# Minibinder design against an Oceanospirillales PIN domain protein

Target, a PIN domain-containing protein from Oceanospirillales: MSGSYLLDTNVFINAIRHQLQLPAAHYVYSVITELELLGFPGLASEEEHAIQMVLGQLTRVDLDPQVRAETIRVRRSSHMKLPDSIICASALVTAATLVTDDARLAQKYVGDVISLDALLNRD

Starting binder, 73 residues: QPPGSIPFYEVLFPDFSREETKELYKEVEEAEEEEEENDDDDDDDDDDSDAENRRWWRIFLRVMRLYRERKRQ

The site was a largely helical surface with a hydrophobic middle, including target Ile13, Ile16, Leu37, Phe40, Ile51 and Val54. Target Arg17, Gln19, Glu46 and Glu47 offered polar partners. The binder met it mainly with its N-terminal loop and its first and third helices.

All structures and outcomes here came from computation, and none from measurement. Each step applied swaps to the parent, the best design up to that point.

## 1. Positions 6, 53 and 65

The binder received phenylalanine in place of Ile6, glutamate in place of Asn53 and histidine in place of Arg65, and ranked far worse. In the parent, Ile6 lay against target Tyr27, Asn53 against target Asn10 and Ile13, and Arg65 formed a salt bridge with target Glu47. The variant could not be placed reliably. Histidine, shorter and mostly neutral, would struggle to keep that bridge, but any of the swaps could have been responsible.

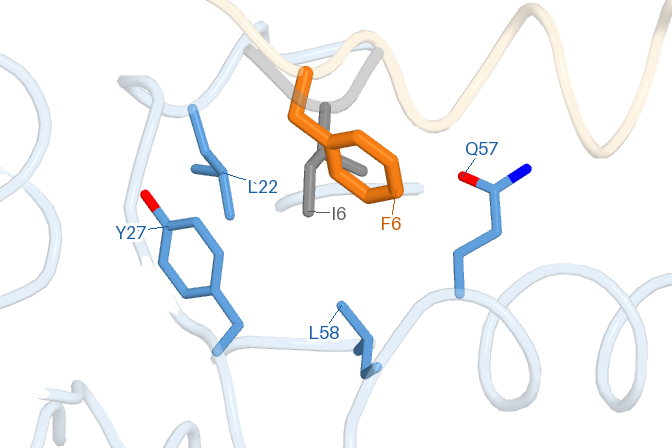
Phenylalanine in place of Ile6 near target Leu22 and Tyr27, with the old side chain gray, the new one orange and target residues blue. These views use one predicted model apiece and draw its polar contacts as dashes; the description keeps to bonds found in a majority of the models.

## 2. Positions 21 and 53

With lysine in place of Thr21 and glutamine in place of Asn53, predicted binding was sharply reduced. Thr21, on helix 2, had only grazed target Gln19. Glutamine lengthened a polar side chain beside target Ile13, which may have fitted poorly, though the model was too uncertain to separate the swaps.

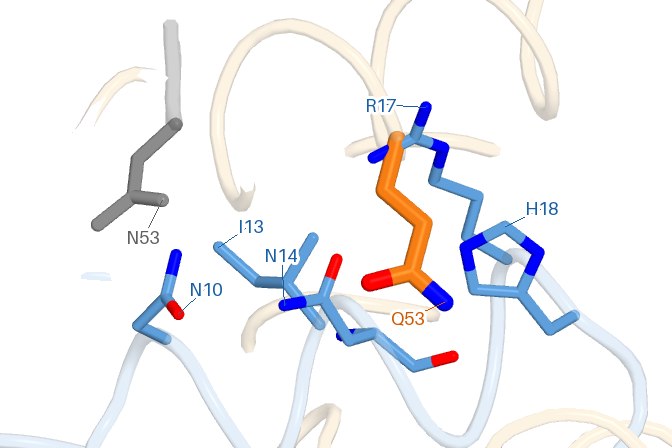
Glutamine in place of Asn53, laid onto the parent's pose near target Asn10, Ile13 and Arg17.

## 3. Position 3

Alanine in place of Pro3 left predicted binding essentially unchanged. Both residues merely brushed the target around Ala24, so this loop position probably contributed little. A new salt bridge between binder Arg68 and target Glu46 brought no evident gain.

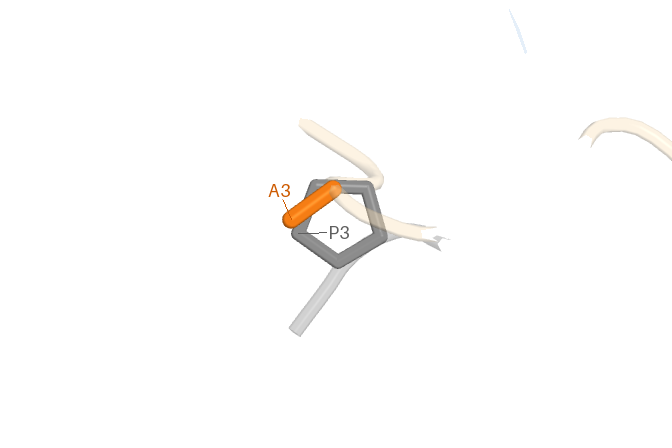
Alanine in place of Pro3, with no target residue near enough to draw.

## 4. Positions 12 and 61

Methionine in place of Leu12, together with alanine in place of Leu61, was predicted to destabilize the complex. Leu12, on helix 1, had nestled among target Ile16, Ala50 and Val54, while Leu61, on helix 3, covered target Phe40, Leu43 and Glu47. No dependable pose emerged. Alanine probably left a gap, and methionine may have fitted less snugly.

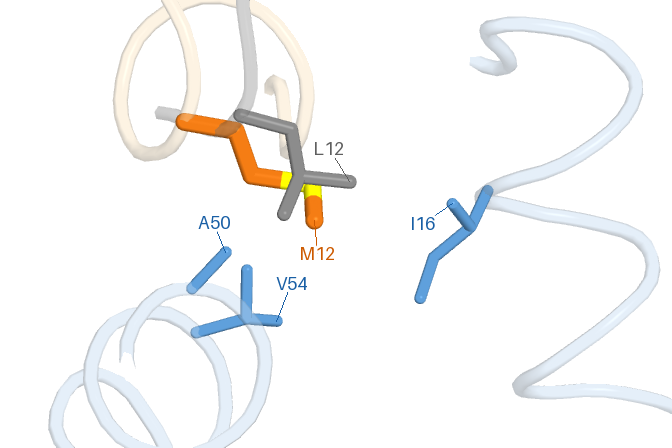
Methionine in place of Leu12, beside target Ile16, Ala50 and Val54.

## 5. Positions 12, 18 and 68

A variant with tyrosine in place of Leu12, lysine in place of Arg18 and valine in place of Arg68 ranked worse. Its position on the target was uncertain. Tyrosine may have been too bulky for the leucine's niche, and lysine may have missed Arg18's hydrogen bond to the backbone of target Gln19. Valine could not reproduce Arg68's salt bridge with target Glu47.

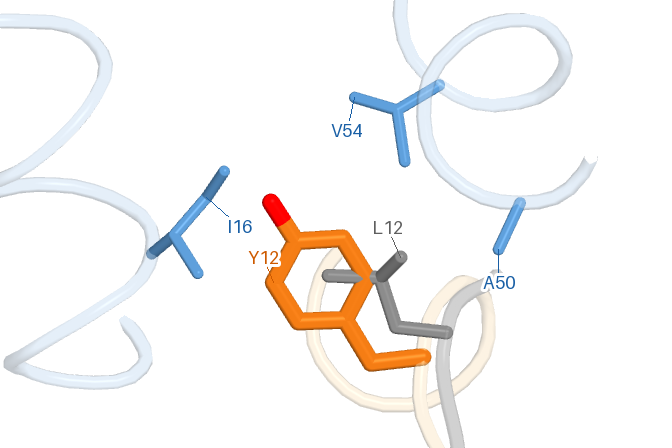
Tyrosine in place of Leu12, overlaid on the parent's pose by target Ile16, Ala50 and Val54.

## 6. Positions 6, 60 and 64

This step put methionine in place of Ile6, arginine in place of Phe60 and arginine in place of Met64, and predicted binding was greatly reduced. Phe60 had rested on target Ile16 and Ile51, and Met64 on target Glu47. Burying a charge against isoleucines is costly, which made position 60 a plausible cause, but there was no trustworthy pose to check.

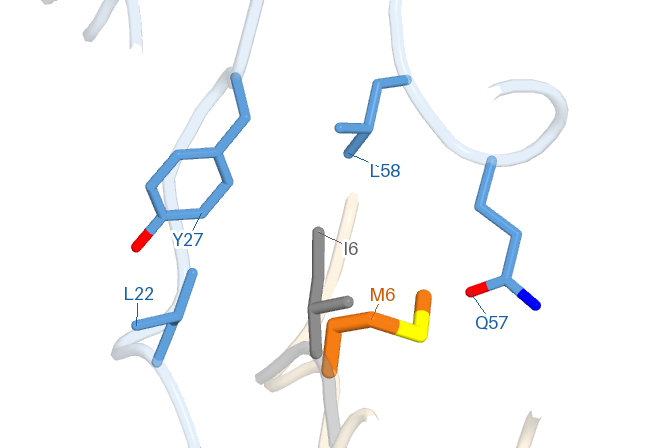
Methionine in place of Ile6, near target Leu22, Tyr27 and Gln57.

## 7. Position 5

With tyrosine in place of Ser5, the design ranked about level with the parent. The ring kept contact with target Gln21 but gave up the serine's hydrogen bond, and binder Tyr9 lost touch with target Gln19. These peripheral contacts seemed dispensable, or the ring compensated for them.

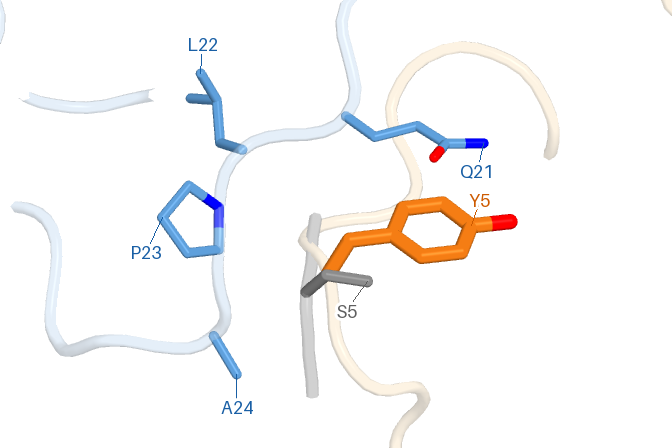
Tyrosine in place of Ser5, alongside target Gln21 and Leu22.

## 8. Positions 4 and 12

Serine in place of Gly4 and glutamate in place of Leu12 were predicted to destabilize the complex severely. Gly4 had hardly reached target Ala24, whereas Leu12 sat on the hydrophobic patch at target Ile16 and Val54. A carboxylate there seemed the likelier culprit, although the variant's binding mode remained unresolved.

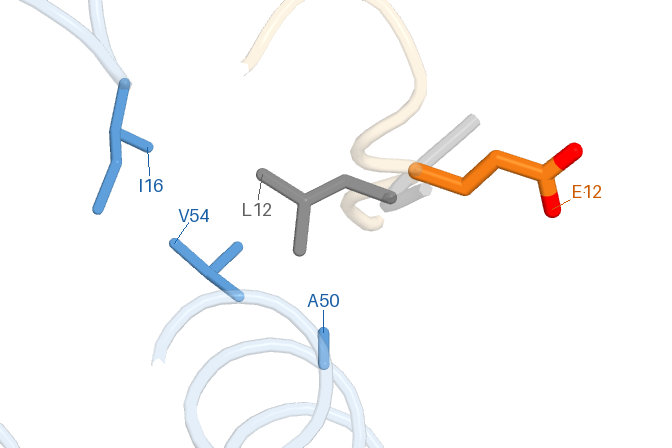
Glutamate in place of Leu12, facing target Ile16, Ala50 and Val54.

## 9. Positions 57 and 65

Given tyrosine in place of Trp57 and glycine in place of Arg65, the binder ranked worse. Trp57 had spanned target Ile13, Ile16, Leu37, Phe40 and Ile51 and hydrogen-bonded to the Leu37 backbone. The smaller ring probably could not do all this, while glycine removed the charge facing target Glu47 and may have loosened helix 3. The prediction did not settle on a pose.

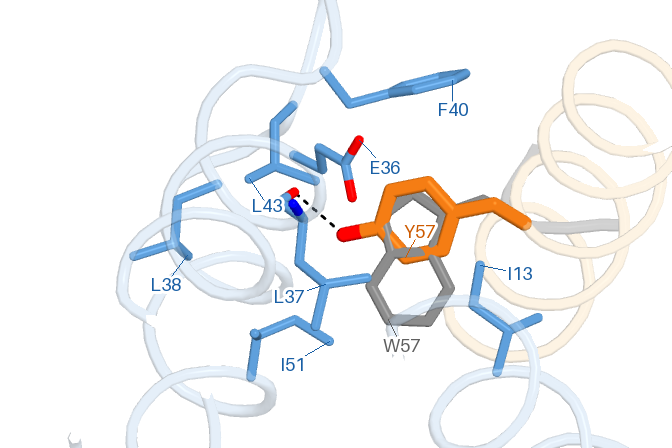
Tyrosine in place of Trp57, among target Ile13, Leu37, Phe40 and Ile51.

## 10. Positions 21 and 65

Predicted binding was reduced by glutamate in place of Thr21 with tyrosine in place of Arg65. Thr21 had barely met the target, but Arg65 had paired with target Glu47 and hydrogen-bonded to the backbone of target Gly42. Losing its charge could explain the result, as with histidine and glycine, though none was tested alone and this model too was unreliable.

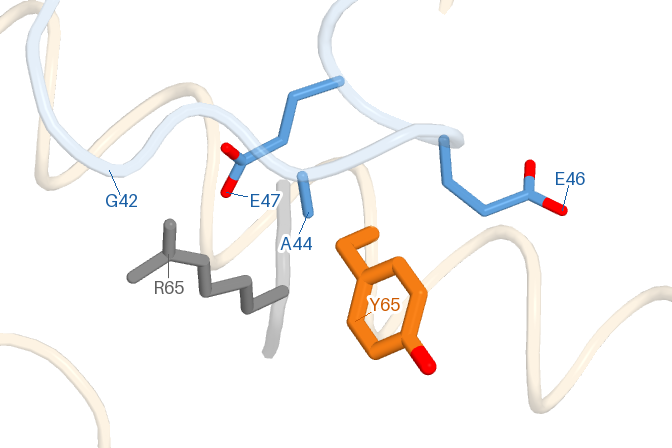
Tyrosine in place of Arg65, near target Gly42, Glu46 and Glu47.

## 11. Position 25

Methionine in place of Tyr25 greatly improved predicted binding, and this design became the parent. On helix 2, the tyrosine had only skimmed target Ile16, Arg17 and Gln19. Methionine settled against Ile16, perhaps because a flexible, nonpolar chain could fit where a rigid ring could not.

Binder Glu29 also gained a salt bridge with target Arg17, and binder Phe8 reached target Leu7. The binder's loop gave up hydrogen bonds to target Gln21 and Leu22 for one from its Ile6 backbone to target Gln57.

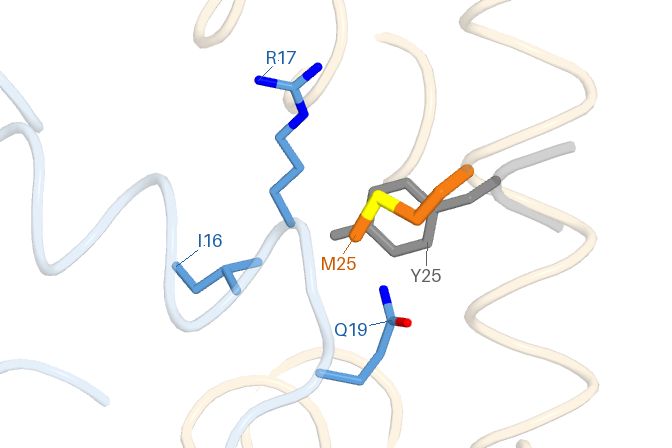
Methionine in place of Tyr25, beside target Ile16, Arg17 and Gln19.

## 12. Positions 6, 8 and 53

The combination of leucine in place of Ile6, leucine in place of Phe8 and methionine in place of Asn53 ranked worse. Leu8 retained target Phe12, Ile16 and Val54 but lost the ring's contacts with target Leu7, Ala15, Leu22 and Leu58, which suggested an underfilled pocket. Leu6 moved from target Gln57 to Leu22 and Tyr27. Binder Met53 reached target Thr9, Ile13 and Glu36, while binder Ser49 lost a hydrogen bond to target Asp102.

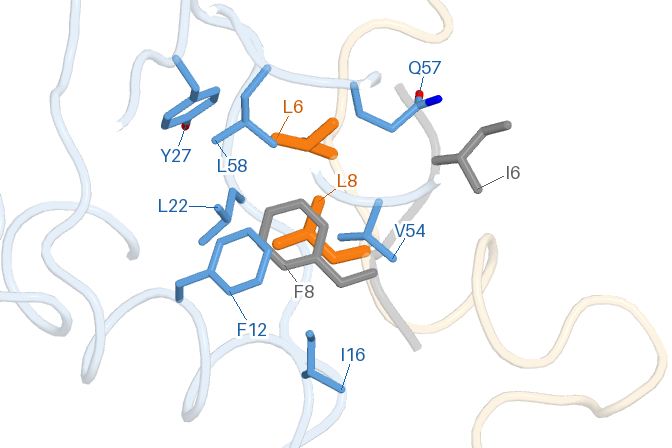
Leucine in place of both Phe8 and Ile6, near target Phe12, Ile16, Leu22 and Tyr27.

## 13. Positions 3 and 53

Serine in place of Pro3 and serine in place of Asn53 reduced predicted binding heavily. Ser53 hydrogen-bonded to target Asn10 but no longer covered target Ile13, and Ser3 lost the contact with target Ala25 that proline made in this parent. The links from binder Ile6 to target Gln57 and binder Phe8 to target Leu7 also vanished. The new hydrogen bond apparently did not offset these losses.

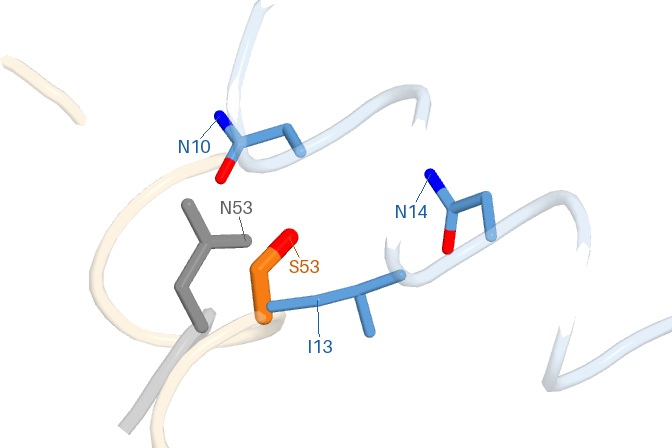
Serine in place of Asn53, near target Asn10, Ile13 and Asn14.

## 14. Position 5

Glycine in place of Ser5 ranked far worse. Neither residue made more than glancing contact, so direct interactions did not explain the drop. Binder Ile6 again lost its hydrogen bond to target Gln57, and binder Phe8 its contact with target Leu7. In this parent, glycine may have let the loop slip.

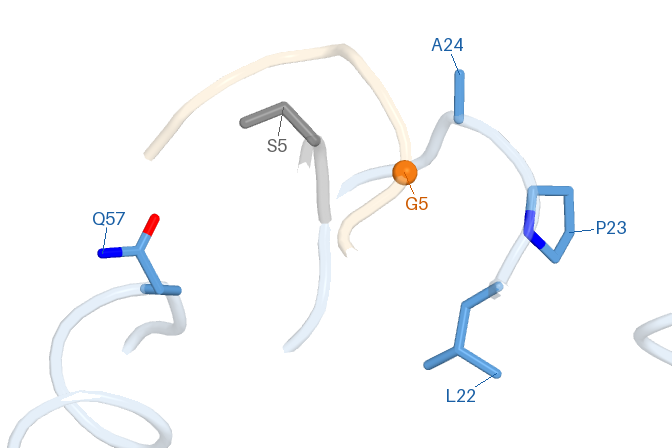
Glycine in place of Ser5, near target Leu22, Pro23 and Gln57.

## 15. Positions 6, 21 and 60

Leucine in place of Ile6, valine in place of Thr21 and isoleucine in place of Phe60 were together predicted to stabilize the complex, and all were carried forward. Leu6 leaned on target Gln57 instead of hydrogen-bonding to it, and Val21 kept the threonine's contact with target Gln19. Ile60 touched target Ile13 as well as Ile16. Better nonpolar fit may have outweighed losing the bridge from binder Glu29 to target Arg17, but no swap could be credited alone.

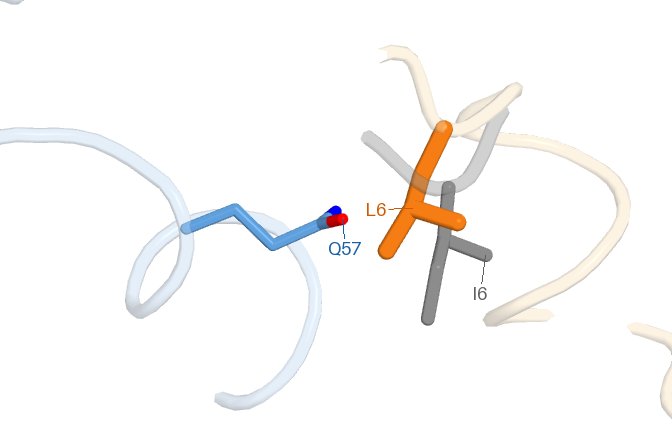
Leucine in place of Ile6, next to target Gln57.

## 16. Positions 53 and 56

With methionine in place of Asn53 and glycine in place of Trp56, predicted binding was improved, giving a new parent. Methionine kept target Asn10 and Ile13 and extended to target Thr9 and Glu36. Glycine largely surrendered the tryptophan's contact with target Arg17, which now met binder Met25 and regained its bridge to binder Glu29. Removing the ring may have freed that arginine, though the swaps were not separated. Binder Leu6 also formed the backbone hydrogen bond to target Gln57.

Since Leu6 and Met53 both appeared in improved designs, suspicion for step 12 fell mainly on Leu8.

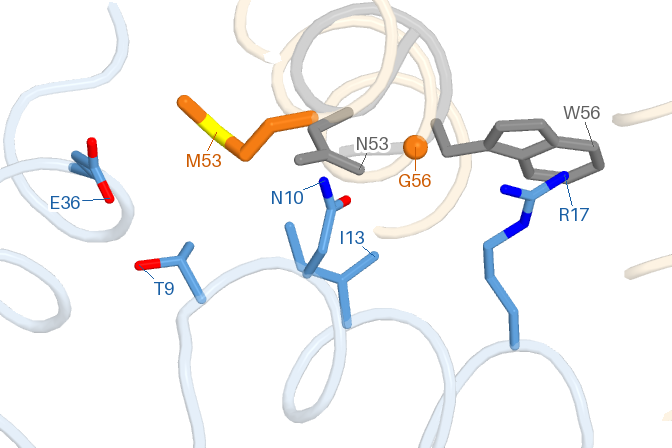
Methionine in place of Asn53 and glycine in place of Trp56, near target Thr9, Asn10, Ile13, Arg17 and Glu36.

## 17. Positions 2 and 5

Asparagine in place of Pro2 with glycine in place of Ser5 made no appreciable difference to predicted binding, so the parent stayed. Both positions remained at the fringe near target Gln57, with Asn2 also brushing target Ala24 to Tyr27. Glycine's cost in step 14 therefore seemed to depend on the surrounding sequence.

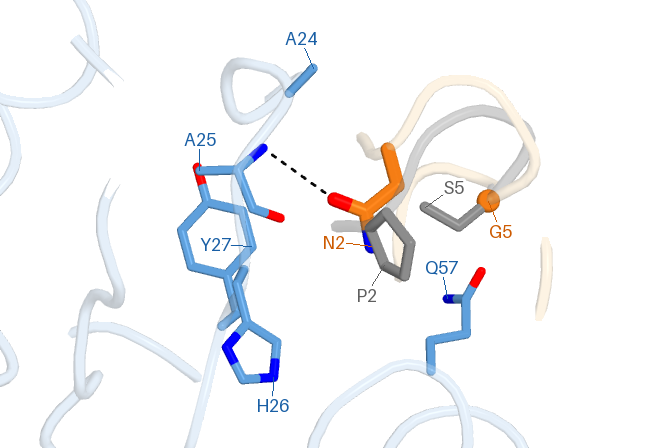
Asparagine in place of Pro2 and glycine in place of Ser5, near target Ala24, Tyr27 and Gln57.

## The final design

The best design came from step 16 and carried Leu6, Val21, Met25, Met53, Gly56 and Ile60. It ranked far better than the start, with a confidently modelled interface.

Final sequence: QPPGSLPFYEVLFPDFSREEVKELMKEVEEAEEEEEENDDDDDDDDDDSDAEMRRGWRIILRVMRLYRERKRQ

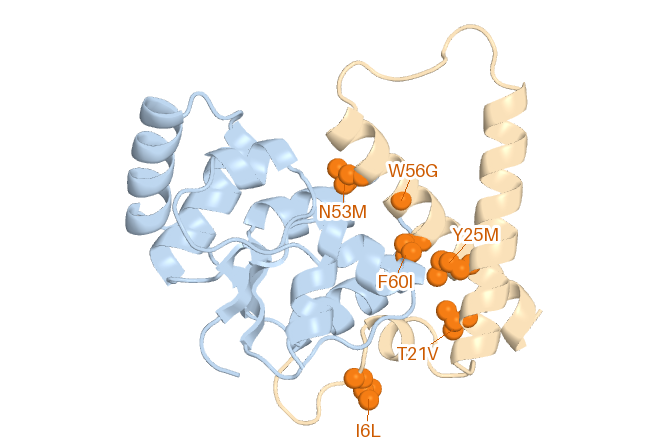
The final complex, with the target pale blue, the binder pale orange and side chains that differ from the start as orange spheres.

## What this target wants

The predictions favored a hydrophobic core built on binder Phe8 and Leu12 around target Ile16 and Val54, with binder Trp57 and Leu61 around target Phe40. They favored methionine over tyrosine at binder position 25, the only gain isolated to one swap. Binder Met53 and Ile60, and a minimal side chain at 56, were favored within combinations.

At the rim, the best model paired binder Glu29 and Glu52 with target Arg17, Asp47 with target Lys81, and Arg65 and Arg68 with target Glu47. Binder Arg18 and the Leu6 backbone supplied hydrogen bonds to target Gln19 and Gln57, respectively.

The predictions disfavored designs with a charge at binder position 12 or 60, smaller side chains at 8, 57 or 61, or no arginine at 65, although all that evidence came from combined swaps. Changes in the N-terminal loop were sometimes tolerated and sometimes costly, so they needed checking in each new parent.